User: A cysteine sits near the end of a helix in this site on a Burkholderiales transcriptional regulator. What surrounds it, and how does a nanobody meet it?

Target: MLLASTQVSLQKTDKTFESAARLFRVLSSPMRLKILHCLCNGEENVGQLIGVIQTSQPNMSQHLNALFQAGILGKRRVGTQILYHVMDVRIVAISEVICRRPQPLP

Starting nanobody: QVQLQESGGGLVQAGGSLRLSCAASGRPIGLYPAGWFRKAPGKEREFVAAINRIGTTTYYADSVKGRFAFSRDNAKNTVYLQMNSLKPEDTAVYYCVAGRGNLRYAGNEDSYDYWGQGTQVTVSS

Structure prediction before any mutation:
Amino acid sequence: MLLASTQVSLQKTDKTFESAARLFRVLSSPMRLKILHCLCNGEENVGQLIGVIQTSQPNMSQHLNALFQAGILGKRRVGTQILYHVMDVRIVAISEVICRRPQPLP
Amino acid sequence: QVQLQESGGGLVQAGGSLRLSCAASGRPIGLYPAGWFRKAPGKEREFVAAINRIGTTTYYADSVKGRFAFSRDNAKNTVYLQMNSLKPEDTAVYYCVAGRGNLRYAGNEDSYDYWGQGTQVTVSS
């Protein structure tokens, strides 16, 4: 009884663990973590992100696309601008536990 | 869509305290920066406070600094405004707000996509 219940629980959680592992692989980039931290204050466009993170526009766009394709970020158009925002509430929880910035960036 | 419901308003004597709550439904409020605005009779709606998504950075209007404290509990899907040392000029309808805007513009109403219906705070002298 207990072993059968535990085995069924582990089967359901195996897919959950695979999904979580994929999330952590996407997050295992200092650049992508910096991007996510900058988005704690709300949405930003590429130029605003480059203004606070030292990297090229093509490299920033590559990381933003990786986060978007992973479902971590969404984007919306406002006029001629594309604004990125956090879609995955788990990222907010991770930031609350693991990453802490003392000040918003100017 | 996020729906915001304020509570905790009421009548209080000057020098007293109130705690406003704002419960969210629909999407998790933790996805959004949040804020409070207020509208007093005969005055334009004004910014009161804002908080980033994880609760580590707060902003206050000068008129409430040191007296009000904004906090959030994303696990309970709720944000709070602790209002201490209340004055008659704090009398207003208080609106909870949330949205995807940038807190560099926290005082701009356009930074917030979602607005509650408001709760009345009345401070008697």

Reply: That is C40, followed by N41 and a loop bearing E43 and E44. Nearby, target V86, M87, V89 and V92 form a hydrophobic patch. The binder's CDR1 rests on this patch, CDR2 surrounds C40, and CDR3 runs along N41 to E44. Nanobody numbering is sequential. All structures and binding effects here are computed, not measured.

User: What does P28I/L31F do in CDR1?

Reply: It is predicted to be highly damaging. In the parent, binder P28 and L31 lie against target V89, with L31 also touching M87. The variant has no reliable pose. Larger side chains may crowd the patch, or losing proline may loosen the loop.

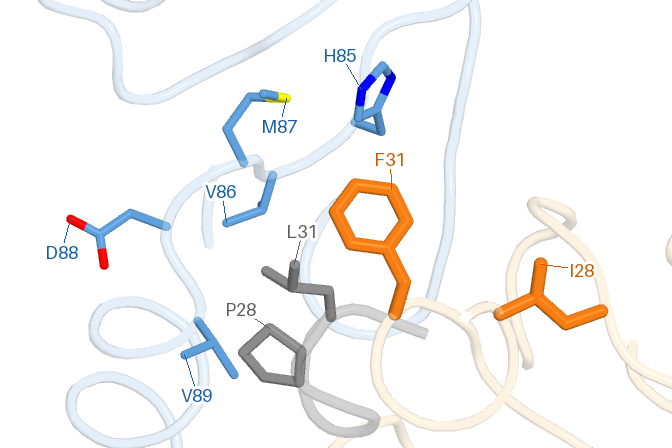
P28I/L31F beside target M87 and V89, with old side chains gray, new ones orange and target residues blue. Only one of the repeated predictions is pictured each time, with dashes for its possible hydrogen bonds; only those that persist from model to model count as bonds in the text.

User: And T56S in CDR2?

Reply: T56S is predicted to stabilize the complex greatly, and it becomes the parent. The threonine only grazes target R100, and the serine makes no lasting contact. Elsewhere, binder L31 gains target V86 and V92, and binder N52 reaches C40, while a few other contacts lapse. Removing a methyl group may let the loops settle differently, so the benefit seems indirect.

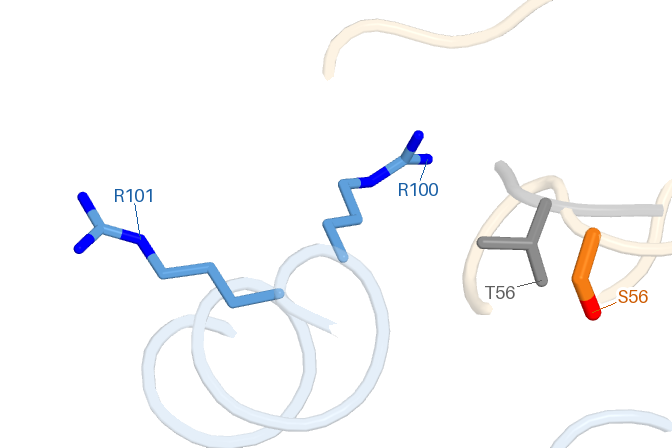
T56S near target R100 and R101.

User: How does P28S/R53L/I54F fare?

Reply: The prediction is strong destabilization. In CDR1, S28 loses proline's contact with target V89. In CDR2, L53 keeps a backbone hydrogen bond to target C40 but lacks arginine's bonds to S95 and the L36 backbone. F54 trades target C99 for V92 and E96, and framework N74 loses its bond to E96. The cost cannot be assigned to one mutation.

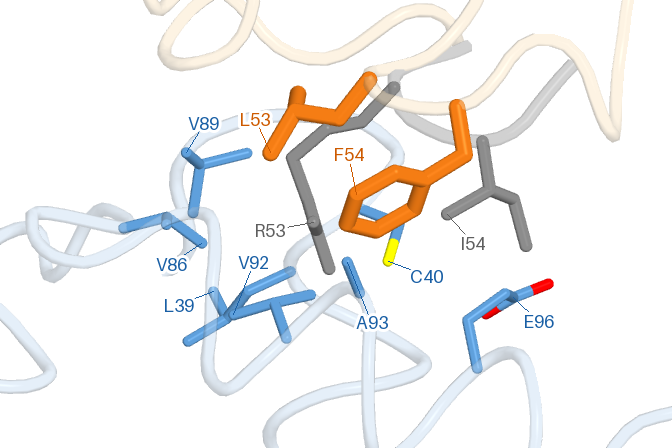
R53L and I54F among target C40, V86, V92 and E96.

User: What about P33L/R53Y/R104T, one mutation per CDR?

Reply: This combination is predicted to be very damaging and yields no dependable pose. It replaces binder P33, which lies on target G42, the hydrogen-bonding R53 beside target C40, and R104, which forms a salt bridge with target E44. Added bulk or lost charge could be responsible.

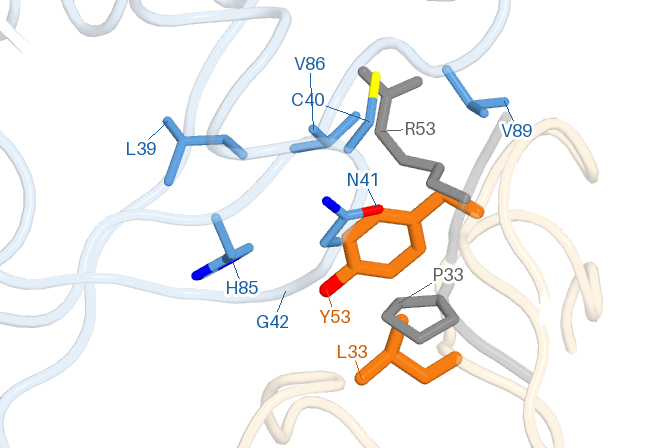
P33L and R53Y around target C40, N41 and G42.

User: What happens with R53L alone?

Reply: On this parent, it is predicted to destabilize the complex sharply. Leucine keeps the backbone bond to target C40 and touches V86, but cannot hydrogen-bond to L36 or S95. The pose shifts, and binder P28 and L31 both leave target V89. Arginine's polar contacts plausibly hold this particular arrangement in place.

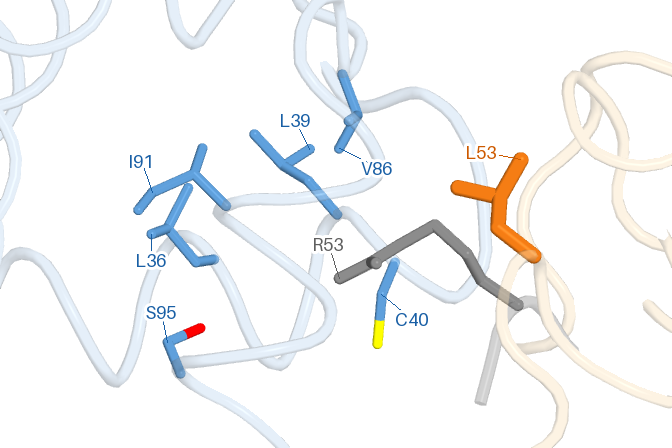
R53L with target L36, C40, V86 and S95.

User: And R53L/G55E/R100Q?

Reply: Severe damage is predicted, with no trustworthy pose. Besides replacing R53, it puts a charge at CDR2's G55, which has no regular target contact. It also alters CDR3's R100, which bonds to target E43 through its backbone and lies against R76 and H85. R53L alone is costly on this parent, so the others' effects are unclear.

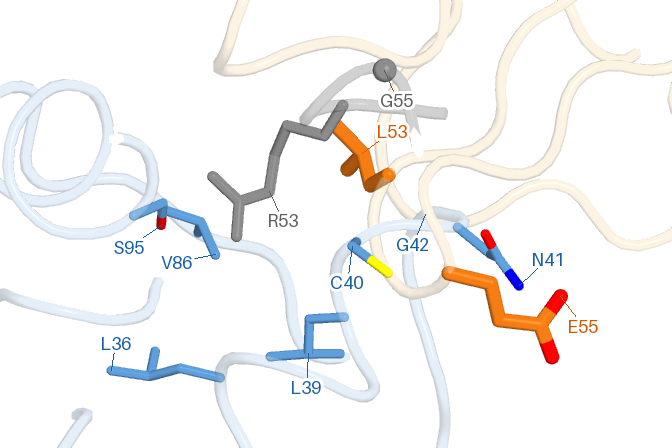
R53L and G55E near target L36, C40 and S95, with the variant overlaid on the parent's pose.

User: What comes of P33V/T57K?

Reply: The pair is predicted to be advantageous and is carried forward. In CDR1, V33 only brushes target N41 and G42, where proline rested on G42. In CDR2, K57 skims N41 as threonine did. Meanwhile, binder I54 gains target S95 and E96, and R53 bonds to the target L39 backbone. The gain may come from a better seated CDR2, though neither mutation can be credited individually.

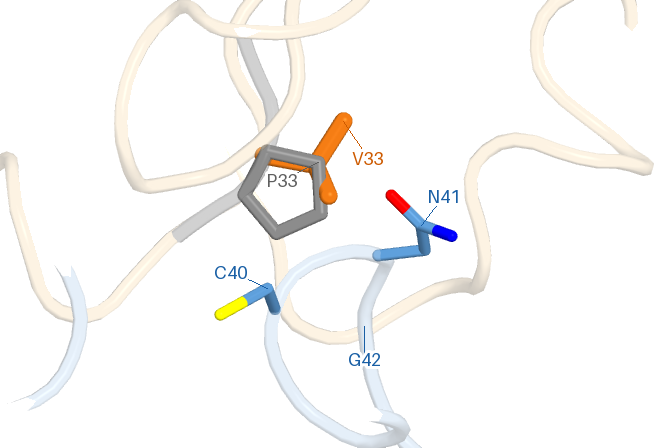
P33V beside target C40, N41 and G42.

User: What does N52I do in CDR2?

Reply: N52I is predicted to be highly destabilizing. The binder's asparagine nestles against target C40 and N41 and hydrogen-bonds to N41. With isoleucine, no credible pose emerges. This spot probably needs a compact polar group, which a branched hydrocarbon cannot supply.

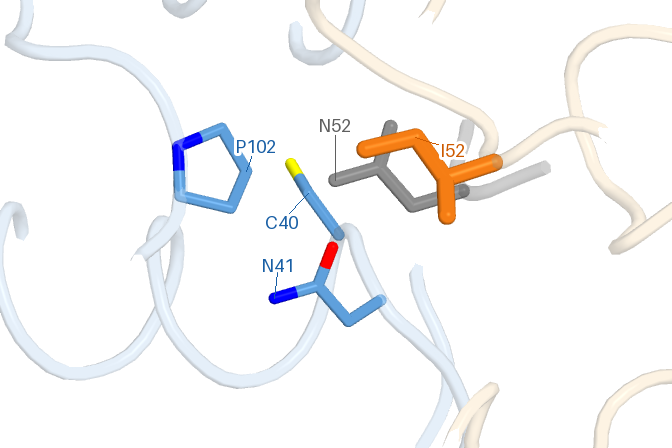
N52I next to target C40 and N41.

User: How about R27F/R104H?

Reply: Together they are predicted to do major damage. CDR1's R27 loses a hydrogen bond to the target M87 backbone, and CDR3's R104 loses its salt bridge with E44. Neither replacement keeps a stable contact. Histidine is shorter and mostly neutral, so it is likely a poor substitute opposite glutamate.

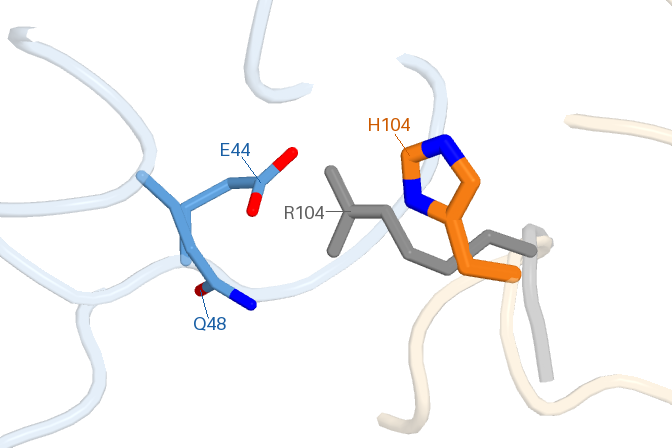
R104H near target E44 and Q48.

User: And V33Q/I54T?

Reply: A large destabilization is predicted. Q33 hardly touches the target, much like valine. Binder I54 spans target C40, S95, E96 and C99, whereas the smaller, polar threonine reaches only C40 and E96. Binder L31 also loses target V86. Poorer hydrophobic filling is a reasonable explanation, although V33Q may contribute.

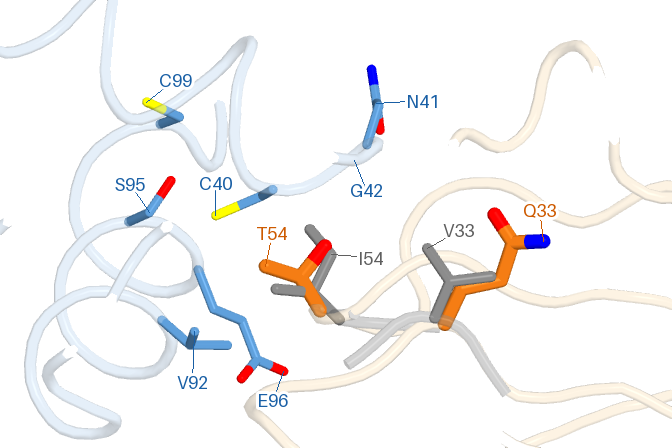
V33Q and I54T with target C40, N41, S95, E96 and C99.

User: What is the result of R53L/G101R/L103I?

Reply: It is predicted to stabilize the complex and becomes the parent. L53 retains its backbone bond to target C40 and its packing on C40 and V86, but drops the bonds to L39 and S95. In CDR3, I103 holds target N41 just as leucine did. Binder R101, replacing a glycine with only glancing contacts, approaches the like-charged target R76, while binder R100 no longer does. These contacts do not explain the gain. Evidently the effect of R53L depends on context, either its companions or the P33V/T57K background.

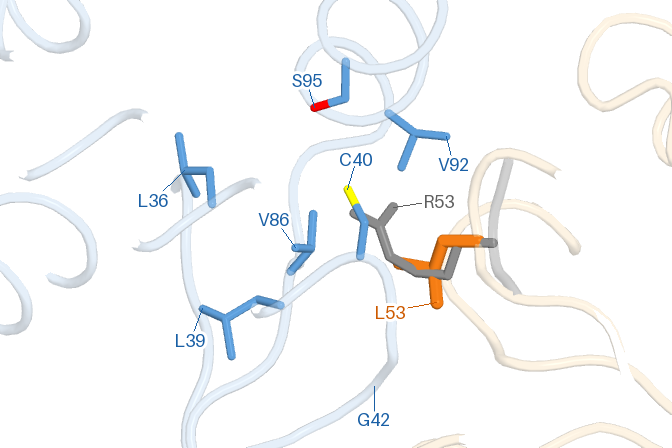
R53L among target L39, C40, V86 and S95.

User: What about V33M/R104K/Y105R?

Reply: This variant is predicted to be strongly damaging. K104 stays positive yet fails to keep the salt bridge with target E44, suggesting that arginine's reach and shape matter. M33 and CDR3's R105 lose faint contacts with target N41/G42 and Q48, respectively, and binder I54 leaves target C99. Any of the three mutations may contribute.

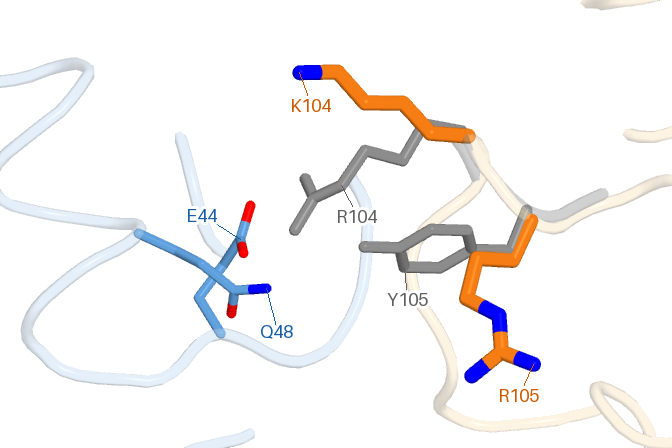
R104K and Y105R near target E44 and Q48.

User: How does K57D/I103M/Y105M compare with the parent?

Reply: It is predicted to destabilize the complex. D57 still grazes target N41, M103 keeps both the backbone bond and the packing there, and M105 loses only a light touch on Q48. So little changes that the contacts leave the result unexplained.

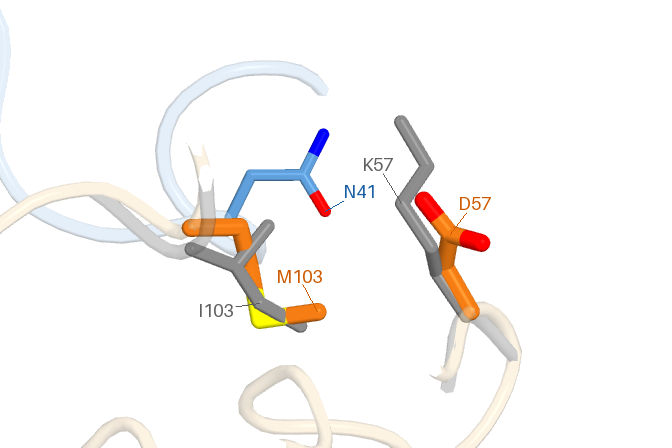
K57D and I103M around target N41.

User: And N52L/R100T?

Reply: Heavy damage is predicted, and the pose becomes uncertain. In the parent, binder N52 hydrogen-bonds to target N41, while binder R100 bonds to the E43 backbone and lies on H85. Leucine, like isoleucine, lacks the amide at position 52, which fits the N52I result, but R100T may add to the loss.

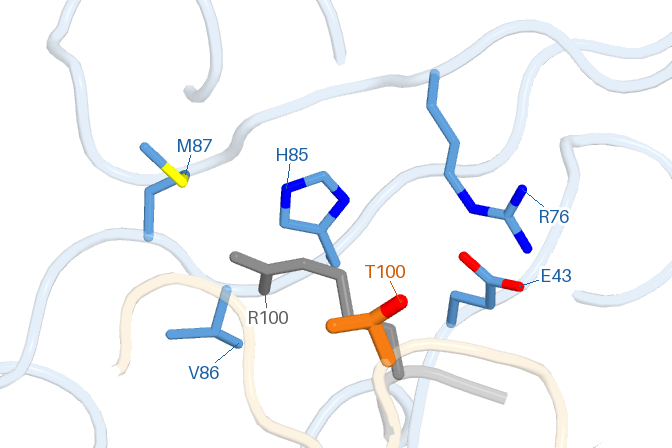
R100T near target E43, R76 and H85, with the variant overlaid on the parent's pose.

User: What does R104D do?

Reply: R104D is predicted to be damaging. The salt bridge with target E44 disappears, and the short, negative aspartate finds no other partner. As a single mutation, it is the most direct evidence for arginine here. The larger losses with other replacements may partly reflect their accompanying mutations.

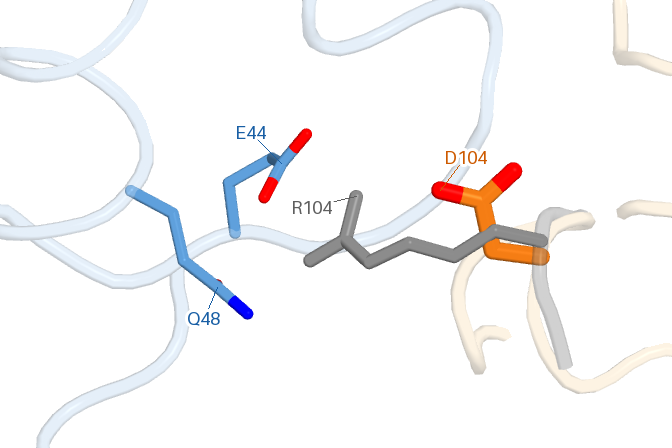
R104D facing target E44 and Q48.

User: What about N102R/I103Y in CDR3?

Reply: The pair is predicted to destabilize the complex substantially. Binder N102 hydrogen-bonds to target E44 and the N41 backbone. R102 instead forms a salt bridge with E44 and a hydrogen bond with Q48, but gives up N41. Y103 keeps isoleucine's contacts with N41. The lost asparagine bond or tyrosine's bulk may outweigh the new interactions.

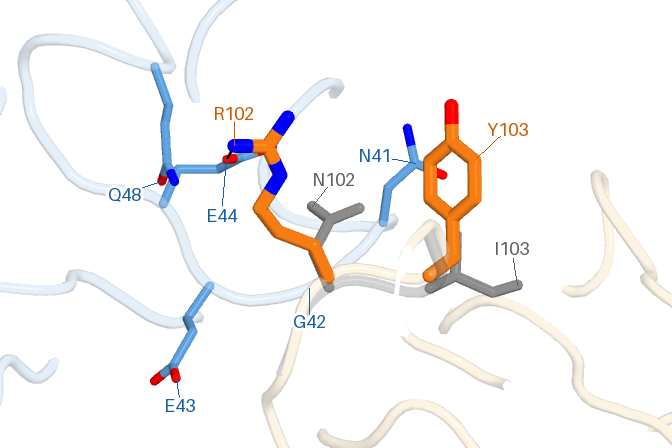
N102R and I103Y with target N41, E44 and Q48.

User: Which design is best overall?

Reply: The one carrying P33V/R53L/T56S/T57K/G101R/L103I. It has a confidently modelled interface and is predicted to be far more stable in complex than the starting nanobody.

Final nanobody: QVQLQESGGGLVQAGGSLRLSCAASGRPIGLYVAGWFRKAPGKEREFVAAINLIGSKTYYADSVKGRFAFSRDNAKNTVYLQMNSLKPEDTAVYYCVAGRRNIRYAGNEDSYDYWGQGTQVTVSS

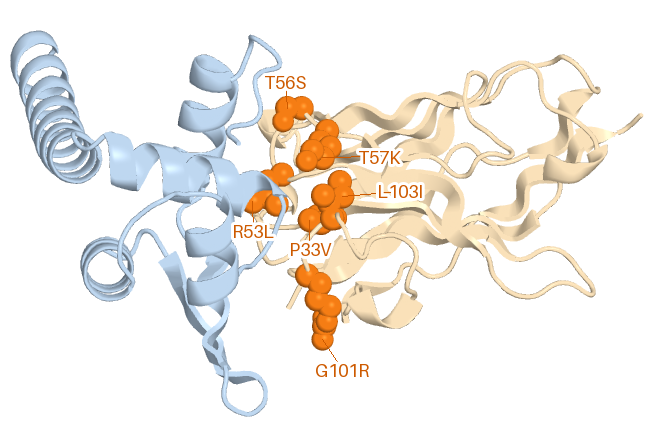
The final complex, with the target pale blue, the binder pale orange and side chains that differ from the start as orange spheres.

User: What does this target want from a binder?

Reply: The predictions favor backbone hydrogen bonds from binder positions 53, 103 and 100 to target C40, N41 and E43, respectively. Around these, they favor polar side chains that fit closely: N52 for target N41, N102 for N41 and E44, framework N74 for E96, and R104 for the E44 salt bridge. The support is firmest for N52 and R104, each tested alone.

On the hydrophobic side, they favor P28 and L31 over the patch around target V89, and I54 between target C40 and the helix running from V92 to C99, though these positions change only in combinations. Position 53 takes arginine or leucine depending on context. At the edge, serine is preferred to threonine at position 56, despite making no lasting contact.

The predictions argue against hydrophobic residues at 52, an acid at 104 and, less certainly, aromatic residues at 31, 54 or 103. An added salt bridge is no guarantee of improvement, and a mutation's effect on one parent may not carry over to another.